# Antibody mutations against ribosomal protein bS6

The surface this antibody Fv covers on small ribosomal subunit protein bS6, from Alphaproteobacteria, spans strands rich in hydrophobic side chains, neighbouring loops and a helical stretch bearing charged residues. Every structure and binding effect described here is a computational prediction, with no measurement behind it.

Target sequence: MALYEHVFLARQDIAPQQVDELLKTYKNVIESHGGKVERTENWGLRSLAYRIRKNRKAHYVLINIDAPAAAIAEMERQMRINEDILRYITIRVEKHEKEQSAMLSRPDRDDFPGKDEERPRPSRRQYEDVVEGGVE

Starting design: VH: EVQLVESGGGLVQPGGSLRLSCAASGFNFGIHNMNWVRQAPGKGLEWVGQILNKFLDYTTHYAESVKGRFTISRDDSKNSLYLQMNSLKTEDTAVYYCAREALFIAGSLAYWGQGTTVTVSS VL: DIVMTQTPLSLSVTPGQPASISCKSSQSLLGDDGKEILNWVLQKPGQSPQRLIYEASKRASGVPDRFSGSGSGTDFTLKISRVEAEDVGVYYCMQSLELITFGQGTKLEIK

Here is the predicted structure of the unmutated complex.
């Protein structure tokens, strides 16, 4: 058993309800393999620094996991074959954040432009962005 | 609170090598692209290079002035960014800043460290 | 490389008066999404740089509303509606459409 922070990116053209279904699927994978999902954060549809499989935006989702390594491996295996998942990263951590990420709690988030970024046009720059804290 | 702390600066002779580190805390380092920016004494800011996150295969880019001599790397498990500088020249003398790109805003450098000073002289 | 050119390179302003800094790029900074990929960065004396403006006109968190950015394509402007003593420092425009390049900087001083 170890603590993990996981972020996955889902393709831009799926609905928010479909992102919720992805979350339920992966939560079930973790839980059926002896783990537990402590917390999830749906960061919404966000601009990418770089196109990933022709997507200029992606749904960003954070998952805090307490699980055996085998549960993580199975979740990642399923993500690798799911066409709705563009990318993911899992990092082992010593503790989880108990409160909502600072990225979601700020109304005018520079790194995390949040609610504003689902707007008009894809916003790609030569595969270099940060977006640190969201909203502009 | 977001923090970026550079270290490893010092005095080095031309042709020498130096390795800078940037320790990150207060955010999920692994999902951010990272940059090095330098400032020679009395001069303006100059971009050195970047390393993208794992989503983008840790791809690196460099300014022409340092390409082939400098190597950027990162260790996400240690929340650390590195700059290996080889074949140093006197014109590499500068304060070196670690900067975090904004997560969703193209190439915007939202957070900067305090800088570490590199002096290249005989 | 995209060249960024700032004017003036030095500016001396009486407190309470406006200031304006121009930045020109050698090619358009308009992105595929219709956003201008232009930032303004301030370096106060003895401090690290800090972002002021992103996407040409959007203020970074904590930046007073007396700072405003405007422009499109190749021509951009940073305005300070009423300069205060704490605004002294060097202002850089910065593009990130194609890698990253900075302007030369504009030093703002108080008379």

VH and VL are the antibody's heavy and light variable domains, and the CDRs are their binding loops. Numbering is sequential along each chain and follows no antibody scheme.

## VL A60H

Does predicted binding rise after VL A60H? No, it stays about flat.

VL A60, in CDR-L2, only grazes target D110. Histidine is longer and polar, and it hydrogen-bonds to that aspartate as the pose shifts. An exposed carboxylate already bonds well with water, which may explain why the new partner adds so little. The starting design remains the best so far.

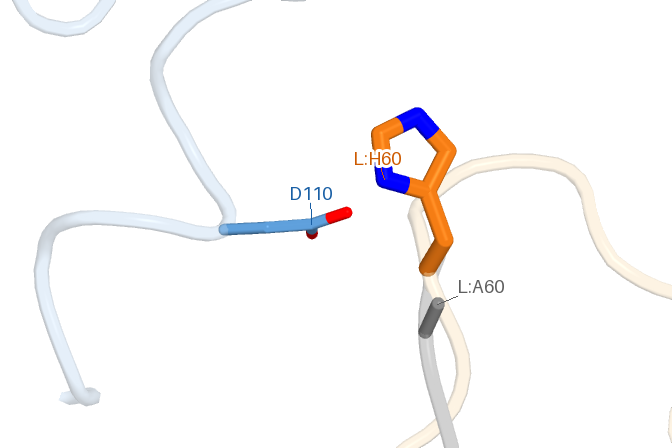
VL A60H beside target D110, with the old side chain gray, the new one orange and the target blue. These views use one predicted model apiece and draw its polar contacts as dashes; the text goes by what most predictions agree on, which may be fewer bonds.

## VH L52I

Is the VH L52I design predicted to bind the target worse? Yes, worse.

VH L52, in CDR-H2, rests against the ring of target Y50. With isoleucine, the antibody cannot be placed reliably, so the new contacts are unknown. The two side chains are equal in size, but isoleucine branches closer to the backbone, which suggests that shape matters here as well as hydrophobicity. Leucine stays.

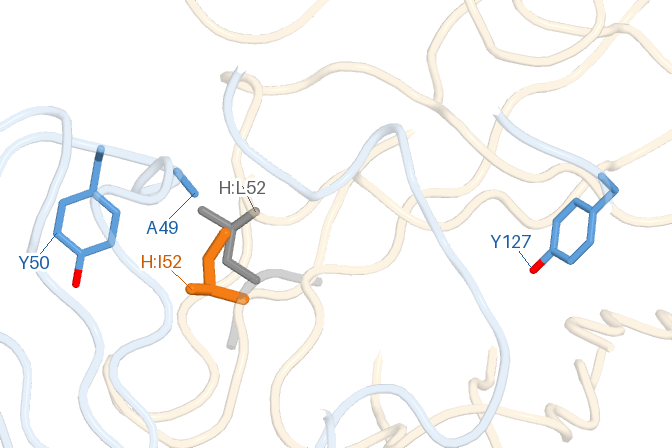
VH L52I with target A49, Y50 and Y127.

## VL Y54K

What's the verdict on VL Y54K? Neutral, with predicted binding about the same.

The framework tyrosine lies against target D110. Lysine instead hydrogen-bonds to the backbone of D110 and forms a salt bridge with target D111. In the shifted pose, VH I105 and VL R51 also gain contact with D111, and VL S61 settles against D110.

In exchange, VH R100 and VH L103 lose contacts with D111, and VH N28 loses its hydrogen bond to target E5. A positive charge suits this acidic patch, but the gains and losses appear to cancel. The mutation is not kept.

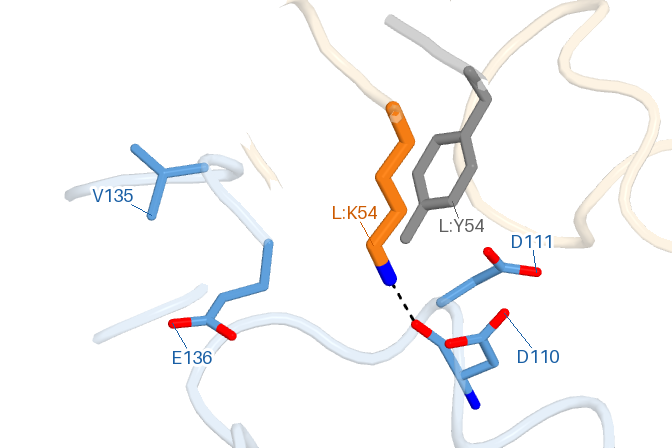
VL Y54K with target D110, D111, V135 and E136.

## VH F104V

Does modelled binding rise after VH F104V? No, it falls.

VH F104, in CDR-H3, sits among target R46, Y60, D111 and F112. Its broad ring is a good partner for other aromatic rings and for the flat end of an arginine. The valine design yields no dependable structure, but so short a side chain probably cannot span those residues. Phenylalanine stays.

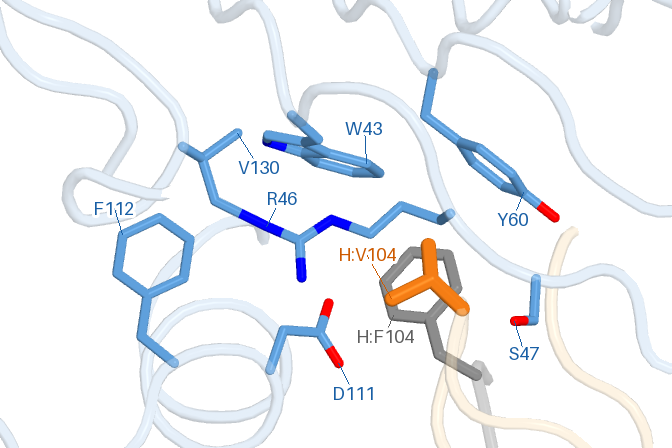
VH F104V among target residues including W43, R46, Y60, D111 and F112.

## VH L103A

Should we expect the VH L103A design to bind worse? Yes, the prediction is weaker binding.

VH L103, also in CDR-H3, touches target W43 on a strand and target M103 and D111 in the helical region. Alanine cuts the side chain back to a methyl group, and the resulting pose is too uncertain to read. Lost hydrophobic contact between these parts of the site is a likely cause. Leucine is retained.

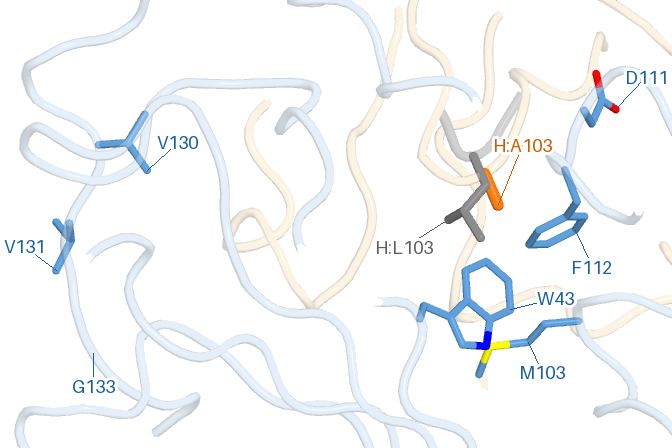
VH L103A with target residues including W43, M103, D111 and F112.

## VH N28M

How does VH N28M fare? Very favourably: predicted binding improves by a large margin.

VH N28, in CDR-H1, touches target E5 and hydrogen-bonds to it. Methionine gives up that bond but stays against E5 and extends to target H6, V7 and I91. Its flexible, nonpolar chain plausibly covers this strand surface better than a short amide can.

The pose also shifts, which may contribute. VH F104 gains a backbone hydrogen bond to target D111 and VL S61 gains a hydrogen bond to target D110, while VH R100 loses its salt bridge with D111. VH N28M is carried forward in the best design so far.

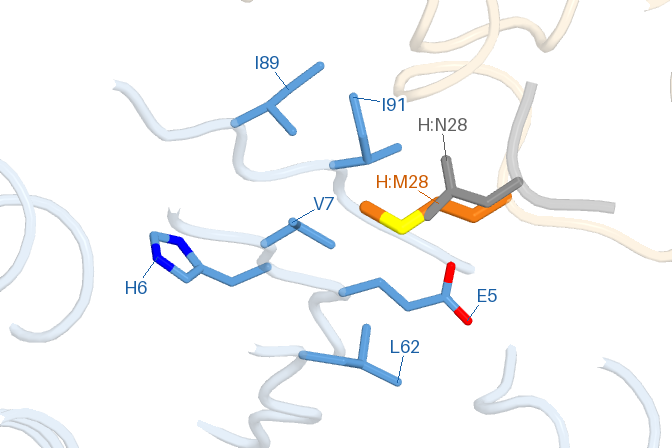
VH N28M with target E5, H6, V7, L62, I89 and I91.

## VH F27Y+F55H

Does computed binding rise after VH F27Y+F55H? No, it falls steeply.

VH F27, in CDR-H1, only brushes target E97. VH F55, in CDR-H2, nestles against target V7, L9, R87, Y88 and I89 and makes a backbone hydrogen bond to R87. The double mutant gives no trustworthy pose.

Putting a smaller, more polar histidine on that largely hydrophobic patch seems the likelier cause. Neither mutation is tested alone, however, so the added hydroxyl at VH 27 may also matter. Both are dropped.

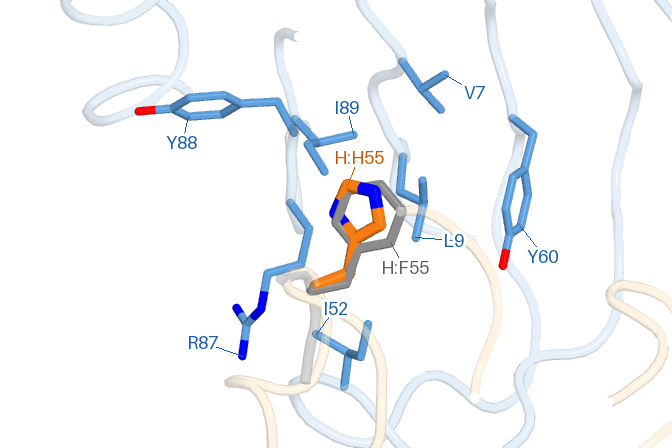
VH F55H with target residues including V7, L9, R87, Y88 and I89.

## VH I31L

Is the VH I31L design expected to bind less well? Yes, less well.

Isoleucine and leucine at this CDR-H1 position both touch target V7 and W43. The pose moves, so that VH M28 reaches target L62 and VH R100 regains its salt bridge with target D111, while VH F104 loses its backbone hydrogen bond to D111. Altered branching may disturb the fit, but these mixed changes do not clearly explain the decline. Isoleucine stays.

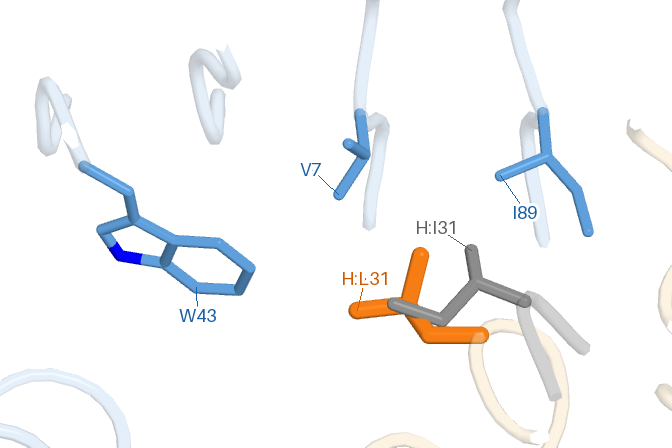
VH I31L with target V7, W43 and I89.

## VH D57P+R100K

What's the verdict on VH D57P+R100K? Unfavourable, with weaker predicted binding.

VH 57, in CDR-H2, has no lasting contact with the target as either aspartate or proline. At VH 100, in CDR-H3, lysine keeps the salt bridge that arginine makes with target D108. The pose shifts, but the contacts leave the loss unexplained. Proline might strain its loop, or lysine might be an imperfect substitute for arginine, and this design cannot separate the two. Neither is kept.

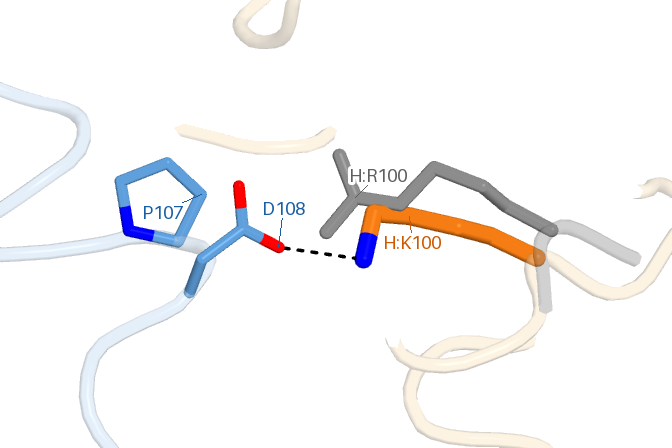
VH R100K with target P107 and D108.

## VH I105E

Does predicted binding strengthen after VH I105E? No, it weakens.

VH I105, in CDR-H3, lies against target D110 and D111 and makes a backbone hydrogen bond to D111. Glutamate holds no consistent contact, plausibly because the aspartates repel its negative charge.

As the pose shifts, VH L103 and VH F104 lose their backbone hydrogen bonds to D111, and VH R100 loses its salt bridge with target D108. A new contact between VH F104 and target M103 apparently cannot compensate. Isoleucine is retained.

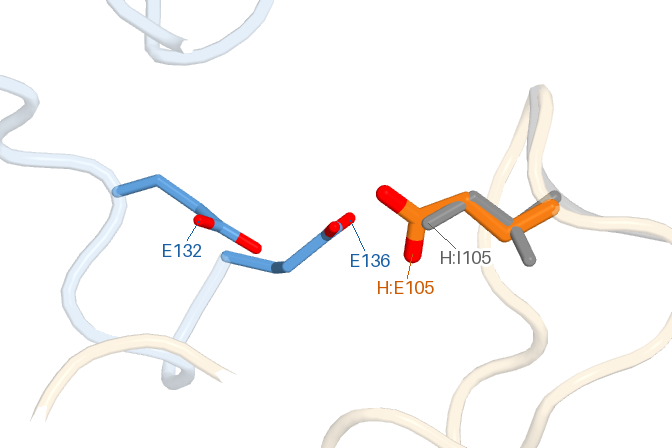
VH I105E with target E132 and E136, the old binder overlaid on the new pose.

## VH G30A+Y111I

Is the VH G30A+Y111I design predicted to bind worse? No, better.

In CDR-H1, VH G30 only skims target I89, whereas alanine sets its methyl group against target I91. In CDR-H3, VH Y111 leans on target P107, which isoleucine scarcely reaches. The pose shifts too.

Alanine may help by adding hydrophobic contact and steadying its loop, while the smaller residue at VH 111 may let the antibody settle differently. Neither can be credited alone. Both join VH N28M in the best design so far.

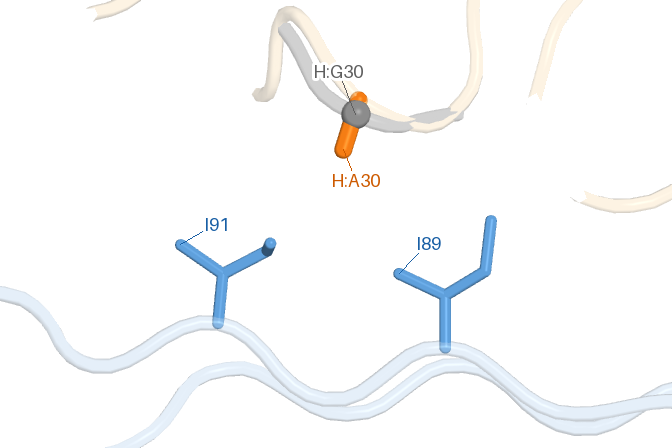
VH G30A with target I89 and I91.

## VH L56Y

How does VH L56Y turn out? Favourably: modelled binding improves.

VH L56, in CDR-H2, touches Y50 and I52 in a target loop. Tyrosine keeps both contacts, extends to target A49 and hydrogen-bonds to its backbone. A ring tipped with a hydroxyl seems well matched to a loop offering both nonpolar side chains and accessible backbone.

The shifted pose costs VH L103 its contact with target W43 and VL D32 its salt bridge with target R56, but the gains apparently outweigh these losses. VH L56Y is carried forward.

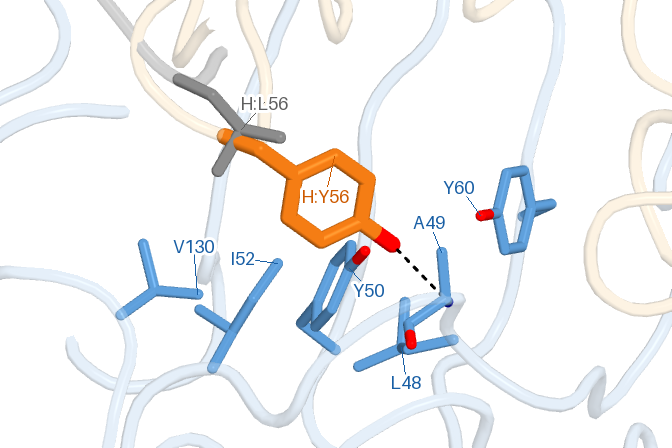
VH L56Y with target residues including L48, A49, Y50 and I52.

## VL E55F

Does computed binding rise after VL E55F? No, it stays roughly level.

VL E55, in CDR-L2, has no regular partner on the target. Phenylalanine lies along target E117, E118 and R119. In the new pose, VH R100 forms a salt bridge with target D111, and VH F104 reaches target P113 and E118. However, VH F104 loses its packing and backbone hydrogen bond with D111, and VL S61 loses a hydrogen bond to target D110.

This looks like an even trade, and a nonpolar ring may gain little from so charged a stretch. Glutamate stays.

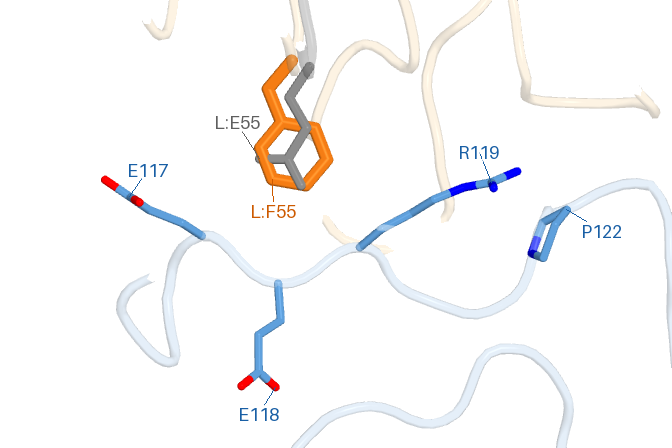
VL E55F with target E117, E118, R119 and P122.

## VL D32A

Is the VL D32A design expected to bind worse? No, about equally.

VL D32, in CDR-L1, touches target S123. After a shift in pose, alanine makes only glancing contact with target R56. Removing the carboxylate has little effect, which suggests that this loop contact contributes little. The best design so far is unchanged.

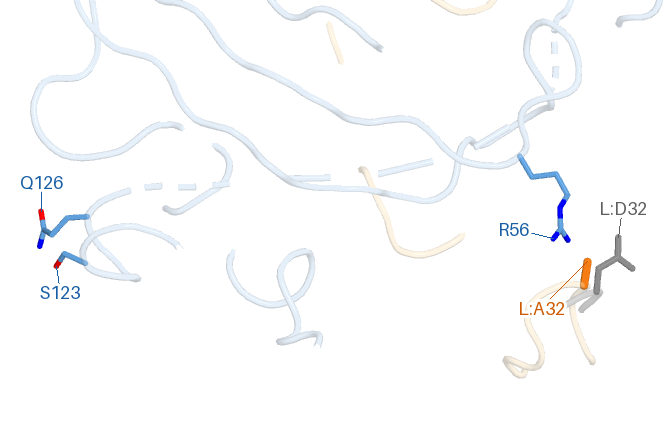
VL D32A with target R56, S123 and Q126.

## VH G26M

What's the verdict on VH G26M? Neutral. Predicted binding is essentially unchanged.

VH G26, in CDR-H1, just brushes target A102, and methionine finds no stable contact. Unlike the methionine at VH 28, it seems to have no hydrophobic surface to cover. The mutation is not kept.

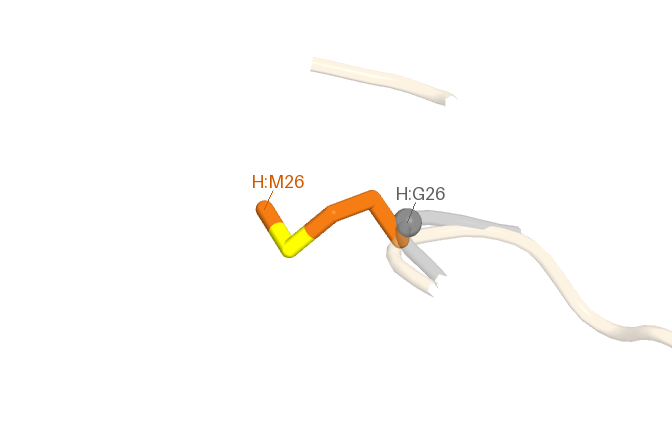
VH G26M, with no target residue close enough to be drawn.

## VH N28M+G30A+L56Y+Y111I

The best design overall carries these four VH mutations and an unchanged VL. It is predicted to bind far better than the starting design, and its interface is modelled with confidence.

Final design: VH: EVQLVESGGGLVQPGGSLRLSCAASGFMFAIHNMNWVRQAPGKGLEWVGQILNKFYDYTTHYAESVKGRFTISRDDSKNSLYLQMNSLKTEDTAVYYCAREALFIAGSLAIWGQGTTVTVSS VL: DIVMTQTPLSLSVTPGQPASISCKSSQSLLGDDGKEILNWVLQKPGQSPQRLIYEASKRASGVPDRFSGSGSGTDFTLKISRVEAEDVGVYYCMQSLELITFGQGTKLEIK

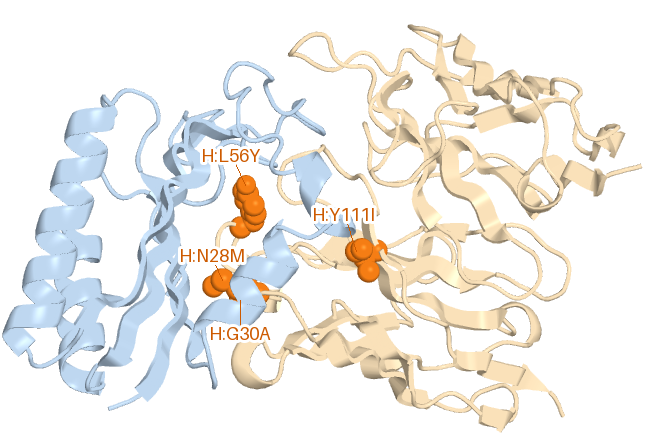
The whole final complex, with the target pale blue, the antibody pale orange and the side chains that differ from the start as orange spheres.

## What bS6 wants from a binder

On the target's strands, the predictions favour well-fitted nonpolar side chains. Methionine at VH 28, against target E5 and V7, gives the largest predicted gain. Isoleucine suits VH 31, beside target V7 and W43. Alanine at VH 30 meets target I91, and phenylalanine at VH 55 covers the patch around target L9 and I89, although both positions are tested only in paired mutations.

At the target loop around Y50, the predictions favour leucine at VH 52 and tyrosine at VH 56, where a hydrogen bond to the target backbone accompanies the packing.

In CDR-H3, they favour substantial hydrophobic side chains: leucine at VH 103, phenylalanine at VH 104 and isoleucine at VH 105, with backbone hydrogen bonds from this loop to target D111. Around them, VH R100 pairs with target D108, while VL R51 and VL S61 supply polar partners for target D110.

Extra contacts from VL and added bulk at VH 26 bring no predicted benefit. The predictions argue against shrinking VH 103 or 104, placing a negative charge beside the target's aspartates, exchanging leucine and isoleucine at VH 31 or 52 and, less certainly, making VH 55 more polar.